Mutating an antibody against an EthD domain-containing protein

The target, an EthD domain-containing protein from Actinomycetes (residues unprefixed): MRRFVVAYFALAEGDTLAAYRDWTLSYVRPTMRAMPSVVSFLDFAVTGSMDDQDSSWDGCEIVEVTDFAAFERDNETGSGGELAAAWRDRLASWSIGYLEDLEATAAPVD

The starting antibody Fv (heavy chain H:, light chain L:, each numbered sequentially): VH: QVQLVESGGGLVQPGRSLRLSCAASGFTFFFSDMHWVRQVPGKGLEWVSGIRGLSDTTVYADFVKGRFTIARDNAKNSLFLQMNSLRAEDTALYYCAKLVKYSDDSSDFFDVWGQGTTVTVSS VL: AIQMTQSPSSLSASVGDRVTITCRTSQTVDKYLNWYQQKPGKAPKLLIYDATNLESGVPSRFSGSGYGTDFTLTISSLQPEDFATYFCQQDYNGLFAFGQGTKVEIK

Backbone model:
């Protein structure tokens, strides 16, 4: 079953998408893609919305993971933990969701 | 090495307040689910409260709801428990504990505990 | 909340004895039951997770079994360092419960 982590984020005051782009190419992407729990990592600039509203988000990450628990552990220590801390420090806000296939959610929920 | 250190315990009268602190090191604190678990002398362990990593969503055992507030300061790697309207039955050794799950198909368990801080509520 | 009852509350045993501790829950927790060891003046330490899985570094003389409402921790040949209090713990939708403990003492 495929599992994804989706993260929208807004950059901290004084940061820019250009600076973030340089950082992700040199650090975030290589570090994320080396994590044992990460199957694939994509990141994007948010350029608009369908409803013509201004977006409060600057970027988005889509991470396919082997297991959500394993991904959480990889973000607690080592190079993944260092990245997680640096990523938080660079952001004003974020919204993170865990996704799985709708067919997999057929089991009863409490 | 992962370490948790509690502080702020003491002797207080019923109805008064205490604020417990827990200093965390050796892991990326804001990603981790953090909890308070207490141990009553001569009795077992009781789960008190938890706060999720990332969302900071809080949960409380029924016997403390409305009296205790869990909080975290991710910039200072610190967990707190504000305990109001203290009662004699709140007398216990209070542990700070880090929750972990090995896989999506496993239970959660507490992998790292502090040494505890003692709260005594007595007239 | 799920009630958890350990048996016995205490026992006396000699080095080399086989020790069995049980944990019963008031409703099914499937496999989601963990066992901890606590020595005097120390915090609890995980022994067994999800009923049967040994935590890394735990000696093979420890084993767990059970499913649903009835669970067992077994020490096949008790060692001097195994004199401690043992707790079962379950996770119920983010609300945790512990057994009252079983104290294993030197005979």
């Amino acid at each position: 079953m495929r599992r994804f982590v989706v993260a929208y984020f807004a950059l901290a005051e004084g940061d820019t998408l250009a600076a973030y782009r340089d950082w992700t190419l040199s650090y975030v992407r290589p570090t994320m893609r080396a994590m044992p729990s990460v199957v694939s990592f994509l990141d994007f600039a948010v350029t608009g919305s369908m409803d013509d509203q201004d977006s409060s988000w600057d970027g988005c990450e889509i991470v396919e993971v082997t297991d959500f628990a394993a991904f959480e552990r990889d973000n607690e220590t080592g190079s993944g933990g260092e990245l997680a801390a640096a990523w938080r420090d660079r952001l004003a806000s974020w919204s993170i969701g865990y996704l799985e296939d709708l067919e997999a959610t057929a089991a009863p929920v409490d | 090495q992962v370490q948790l250190v509690e502080s702020g315990g003491g002797l207080v009268q019923p109805g008064r307040s205490l604020r417990l602190s827990c200093a965390a090191s050796g892991f990326t604190f804001f990603f981790s689910d953090m909890h308070w678990v207490r141990q009553v002398p001569g009795k077992g362990l009781e789960w008190v409260s938890g706060i999720r990593g990332l969302s900071d969503t809080t949960v409380y055992a029924d016997f403390v709801k409305g009296r205790f507030t869990i909080a975290r300061d991710n910039a200072k790697n610190s967990l707190f428990l504000q305990m109001n309207s203290l009662r004699a039955e709140d007398t216990a050794l209070y542990y700070c504990a880090k929750l972990v799950k090995y896989s999506d198909d496993s239970s959660d368990f507490f992998d790292v505990w502090g040494q505890g801080t003692t709260v005594t509520v007595s007239s | 909340a799920i009630q958890m009852t350990q048996s016995p509350s205490s026992l006396s045993a000699s080095v080399g004895d086989r020790v069995t501790i049980t944990c019963r829950t008031s409703q099914t927790v499937d496999k989601y039951l963990n066992w901890y060891q606590q020595k005097p003046g120390k915090a609890p330490k995980l022994l067994i997770y999800d009923a049967t899985n040994l935590e890394s570094g735990v000696p093979s003389r420890f084993s767990g079994s059970g499913y649903g409402t009835d669970f067992t921790l077994t020490i096949s040949s008790l060692q001097p360092e195994d004199f401690a209090t043992y707790f079962c713990q379950q996770d119920y939708n983010g609300l945790f419960a512990f057994g009252q403990g079983t104290k294993v003492e030197i005979k």

All structures and changes in binding described here were computed, not measured.

The first candidate, H:T28I + H:F30L + L:N93Y, was predicted to impair binding. In CDR-H1, H:T28 had hydrogen-bonded to the backbone of N75, E76 and G81, while H:F30 lay against A84 and R88. L:N93 had no stable contact. The candidate could not be placed reliably on the target. Isoleucine lacks threonine's hydroxyl, a plausible cost, though the mutations were not separated.

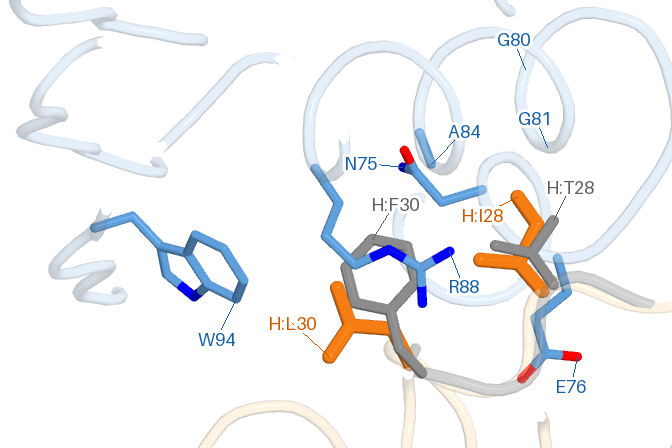
H:T28I + H:F30L overlaid on the parent's pose near N75, E76, A84 and R88, with old side chains gray, new ones orange and target residues blue. Only one of the repeated predictions is pictured each time, with dashes for its possible hydrogen bonds; the text goes by what most predictions agree on, which may be fewer bonds.

H:D104K was a poorer predicted binder than the parent. This CDR-H3 aspartate had formed a salt bridge with R3 and hydrogen bonds to the backbone of F68 and A69. No dependable pose emerged for lysine, which would face R3 with a like charge and cannot accept those hydrogen bonds.

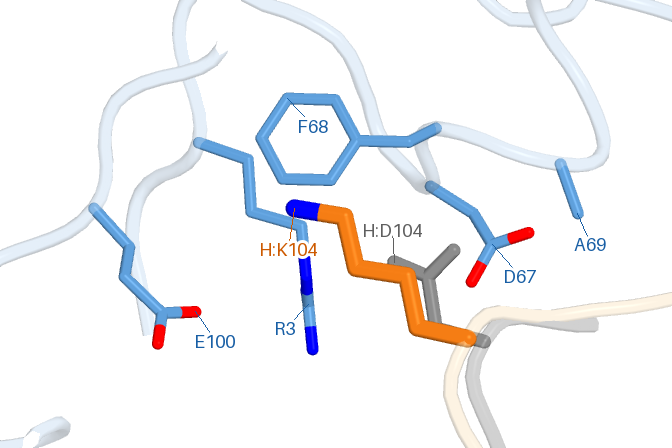
H:D104K overlaid on the parent's pose beside R3, D67, F68 and A69.

With H:K98Y + H:K101V, predicted affinity decreased. Both sites are in CDR-H3, where H:K98 had paired with E76, and H:K101 had rested on A69 and bonded to R73 through its backbone. The new pose was uncertain. Tyrosine cannot keep the salt bridge, which may explain part of the decline.

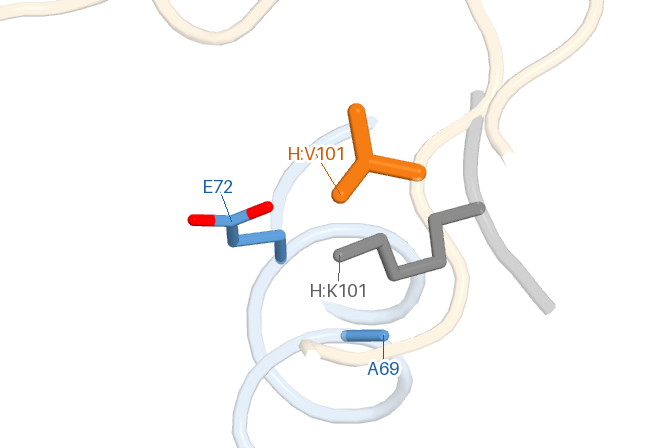
H:K101V overlaid on the parent's pose near A69 and E72.

H:S32K + H:Y102D was computed to be unfavorable. H:S32 in CDR-H1 had hydrogen-bonded to E76, and H:Y102 in CDR-H3 had met R73 through both packing and a backbone hydrogen bond. The new charges looked complementary to those partners, yet no convincing pose resulted. Charge pairing presumably also needs the right reach and geometry.

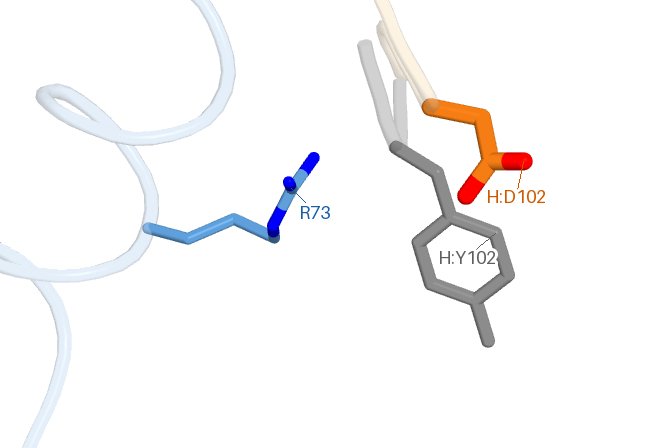
H:Y102D beside R73.

H:S32F was predicted to improve binding and became the parent. Serine's hydrogen bond to E76 gave way to a ring lying against E72 and E76, a turn apart on a helix. Glutamate has a hydrocarbon stem beneath its charge, and covering these stems probably outweighed the lost bond. H:F31 also reached F71 and H:L54 reached the target's Y98, although H:T28 lost its packing on G81, H:V100 left R73, and H:D111 came near the like-charged E76.

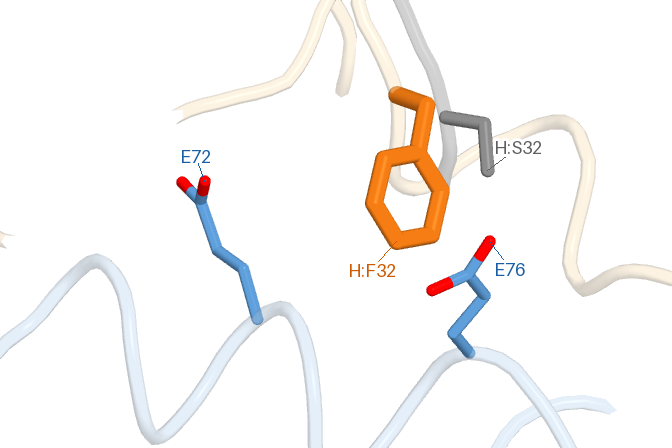
H:S32F beside E72 and E76.

H:F32Y lowered predicted affinity sharply. It added only a hydroxyl to the ring that had covered E72 and E76, but the binding pose became unreliable. The site may lack room or a suitable partner for that polar tip.

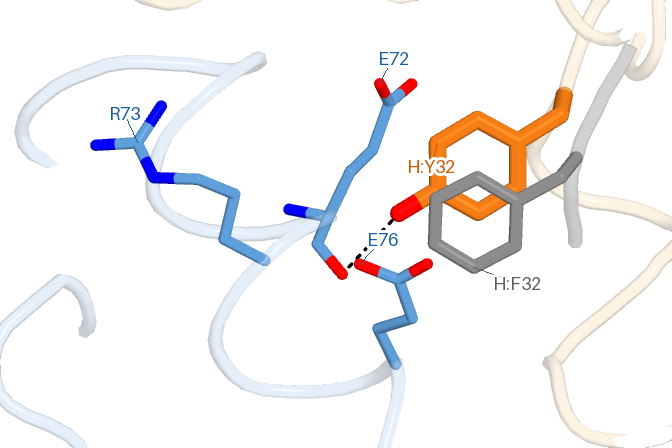
H:F32Y near E72, R73 and E76.

H:G26K + H:Y102W + H:S103Q made a poorer predicted binder. H:K26 in CDR-H1 only grazed T77, as glycine had, and H:Q103 in CDR-H3 stayed marginal near D67 and A69. H:W102 lay against R73 but lacked tyrosine's backbone hydrogen bond to it, and H:D104 lost its backbone bond to D67. The larger side chains may have shifted the loop for little return.

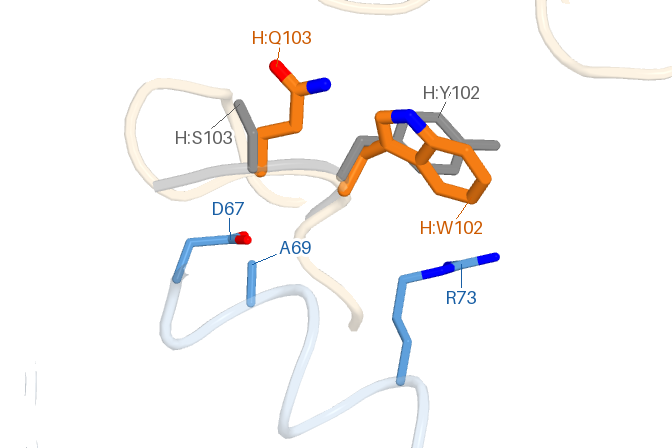
H:Y102W + H:S103Q near D67, A69 and R73.

H:F32H was computed to be strongly unfavorable. The packing on E72 and E76 was replaced by no trustworthy arrangement. Histidine is aromatic but smaller and more polar than phenylalanine, suggesting that a ring alone was not enough.

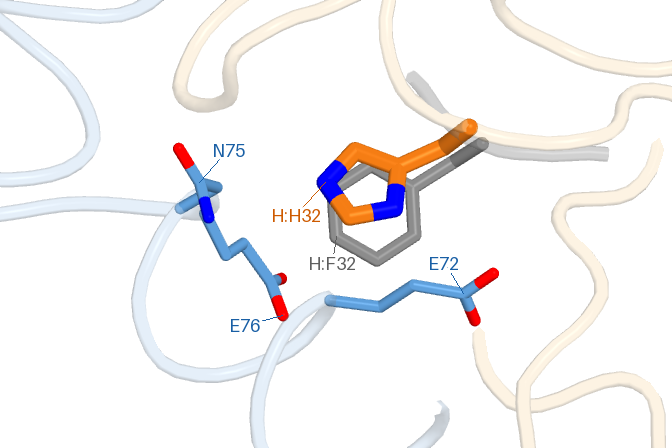
H:F32H near E72, N75 and E76.

Predicted affinity increased with H:L54W + H:V100T, and both mutations were carried forward. In CDR-H2, leucine had touched the target's I96 and Y98, whereas tryptophan spread across W87 and R88 on a helix and W94 and I96 on a strand. H:F30 exchanged W94 for A85, and the framework residue H:N74 lost its backbone bond to R88. Position H:100 in CDR-H3 had no lasting contact before or after. A broad ring filling a largely hydrophobic patch is the likelier explanation, though it was not tested alone.

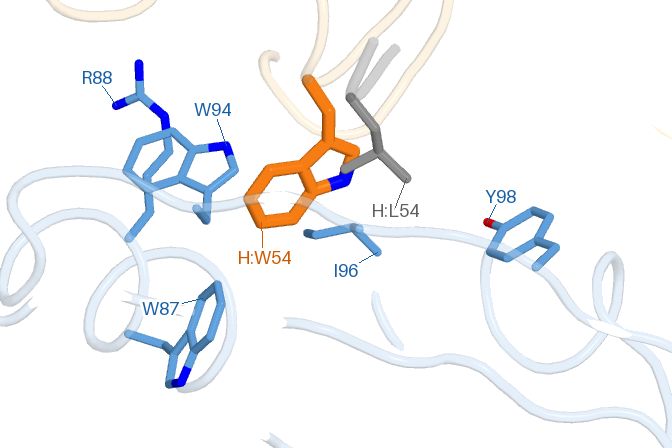
H:L54W among the target's W87, R88, W94, I96 and Y98.

H:T28G was predicted to impair binding severely. Threonine had packed on E76 and hydrogen-bonded to the backbone of N75 and E76, near the end of their helix. With glycine the model found no firm pose. Removing the side chain probably both cost its bonds and loosened CDR-H1.

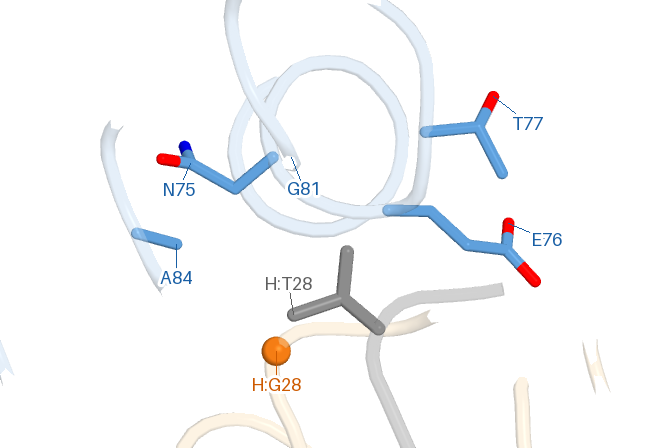
H:T28G near N75, E76, T77 and G81.

H:T57S left predicted binding essentially unchanged, and the parent was kept. Neither residue at this CDR-H2 position engaged the target consistently, so the missing methyl group apparently mattered little.

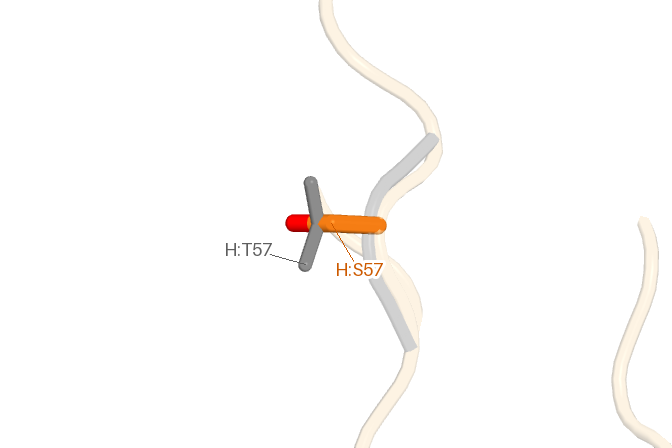
H:T57S, with no target residue close enough to be drawn.

H:T28L + H:F32V + H:K101V gave a much poorer predicted binder. It removed the hydroxyl near N75 and E76, the ring over E72 and E76, and the lysine on A69, and the resulting pose was doubtful. The damage cannot be divided among them, but other replacements at each site also fared badly alone.

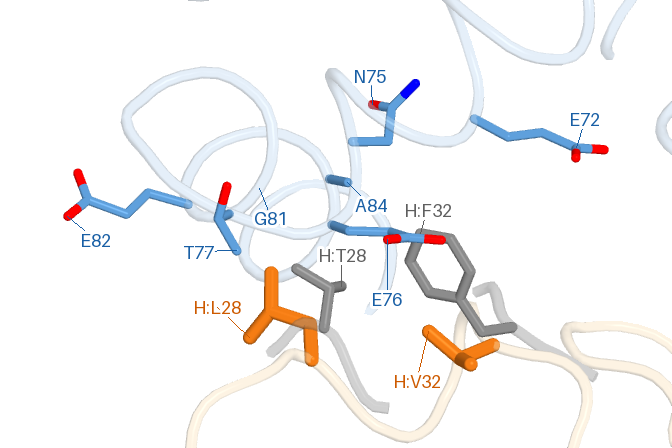
H:T28L + H:F32V near E72, N75, E76 and G81.

H:K101L by itself caused a large decrease in predicted affinity. Lysine had packed on A69 and made a backbone hydrogen bond to R73, while the leucine version had no reliable pose. Leucine could in principle do both, so the contacts do not explain this result.

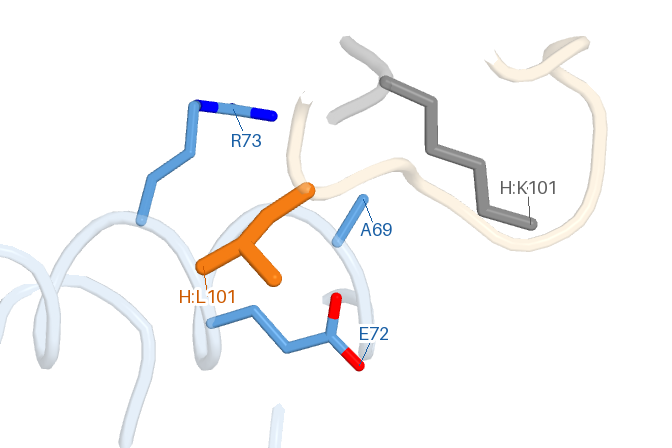
H:K101L overlaid on the parent's pose near A69, E72 and R73.

H:F32N was predicted to impair binding greatly. Asparagine still touched E76 but no longer packed on E72, and a new hydrogen bond from H:T100 to E76 did not compensate. Together with the serine, tyrosine and histidine results, this suggested a preference for a large, wholly nonpolar side chain.

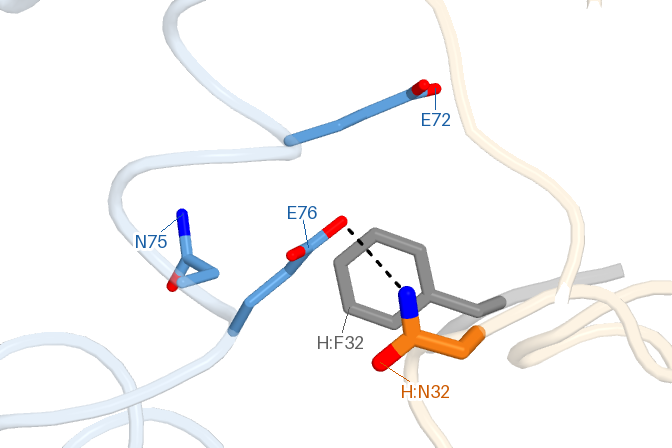
H:F32N near E72, N75 and E76.

H:K101L + H:F109L + L:Y92V was computed to be favorable and became the parent. H:L101 kept the packing on A69 but lost the backbone bond to R73, and H:D104 lost its backbone bond to D67. Neither H:109 in CDR-H3 nor L:92 in CDR-L3 held a contact with the target, before or after. Since H:K101L alone had done so poorly, one or both of these smaller side chains evidently changed its context, perhaps by letting CDR-H3 settle differently. The contacts themselves do not account for the gain.

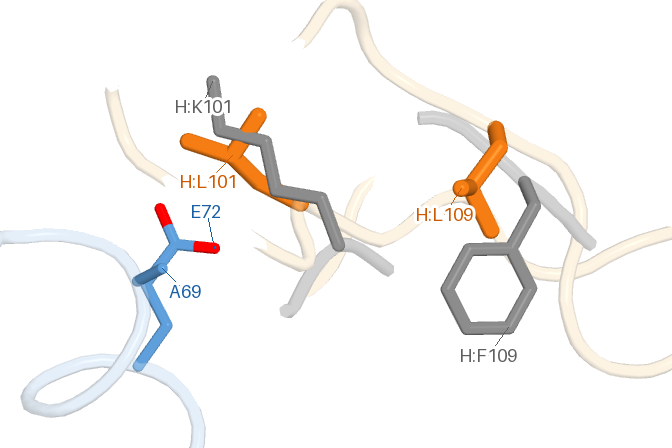
H:K101L + H:F109L, with the target's A69 and E72.

H:S103V was a far poorer predicted binder. Serine had only brushed A69, yet valine left the pose unresolved. A branched side chain may disturb the loop next to H:D104, so a residue with little target contact can still matter.

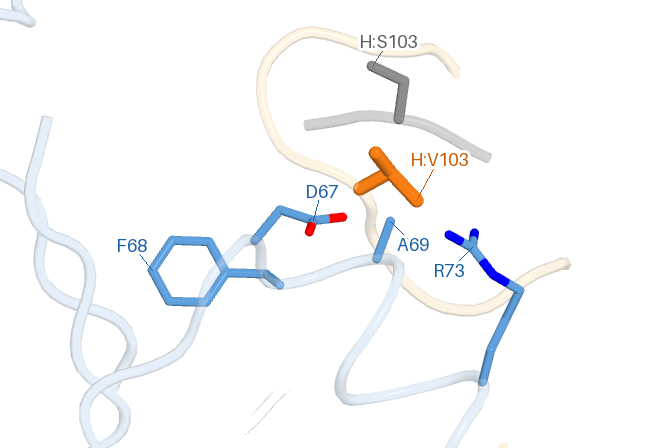
H:S103V overlaid on the parent's pose near D67, F68, A69 and R73.

With H:F27W + H:F30Y in CDR-H1, predicted affinity decreased steeply. H:W27 packed on E76, which phenylalanine had merely skimmed. H:Y30 kept A84 and R88 and added a hydrogen bond to the A84 backbone, but lost A85. H:T28 traded packing on G81 for a hydrogen bond, and H:W54 lost R88. The bulkier rings may have upset neighboring packing, though the contacts only weakly explain so large a drop.

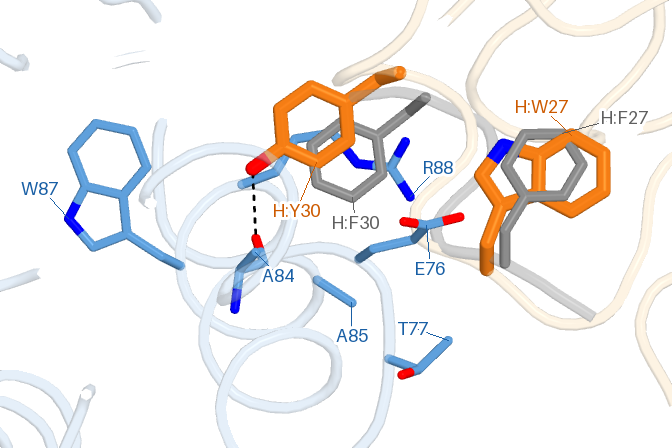
H:F27W + H:F30Y near E76, T77, A84, A85 and R88.

The best design carried H:S32F + H:L54W + H:V100T + H:K101L + H:F109L + L:Y92V. It was a far better predicted binder than the start, with a confidently modelled interface.

Its sequence: VH: QVQLVESGGGLVQPGRSLRLSCAASGFTFFFFDMHWVRQVPGKGLEWVSGIRGWSDTTVYADFVKGRFTIARDNAKNSLFLQMNSLRAEDTALYYCAKLTLYSDDSSDLFDVWGQGTTVTVSS VL: AIQMTQSPSSLSASVGDRVTITCRTSQTVDKYLNWYQQKPGKAPKLLIYDATNLESGVPSRFSGSGYGTDFTLTISSLQPEDFATYFCQQDVNGLFAFGQGTKVEIK

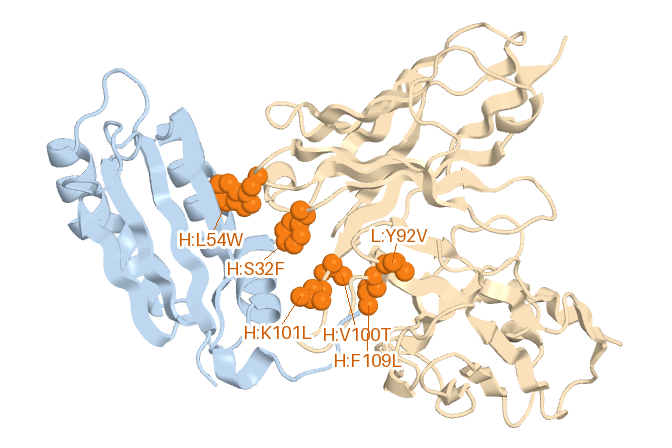
The whole final complex, with the target pale blue, the binder pale orange and the side chains that differ from the start as orange spheres.

The predictions favor a heavy-chain interface that combines nonpolar rings with precisely placed polar groups. The clearest preferences are phenylalanine at H:32 over E72 and E76, threonine at H:28 bonding to the backbone of N75 and E76, and aspartate at H:104 meeting R3 and the backbone of F68 and A69. With less direct evidence, they favor tryptophan at H:54 against W87, R88, W94 and I96, phenylalanine at H:30 along A84, A85 and R88, lysine at H:98 paired with E76, and tyrosine at H:102 with its backbone bonded to R73. H:F31, never varied, adds packing on E72, N75 and A84. Leucine at H:101 suited A69 only in the company of H:F109L + L:Y92V.

The predictions disfavor polar or smaller replacements for H:F32, losing the hydroxyl at H:28, reversing the charge at H:104, and enlarging H:S103 or the H:27 and H:30 rings together. An added hydrogen bond or an opposite charge did not by itself ensure better predicted binding.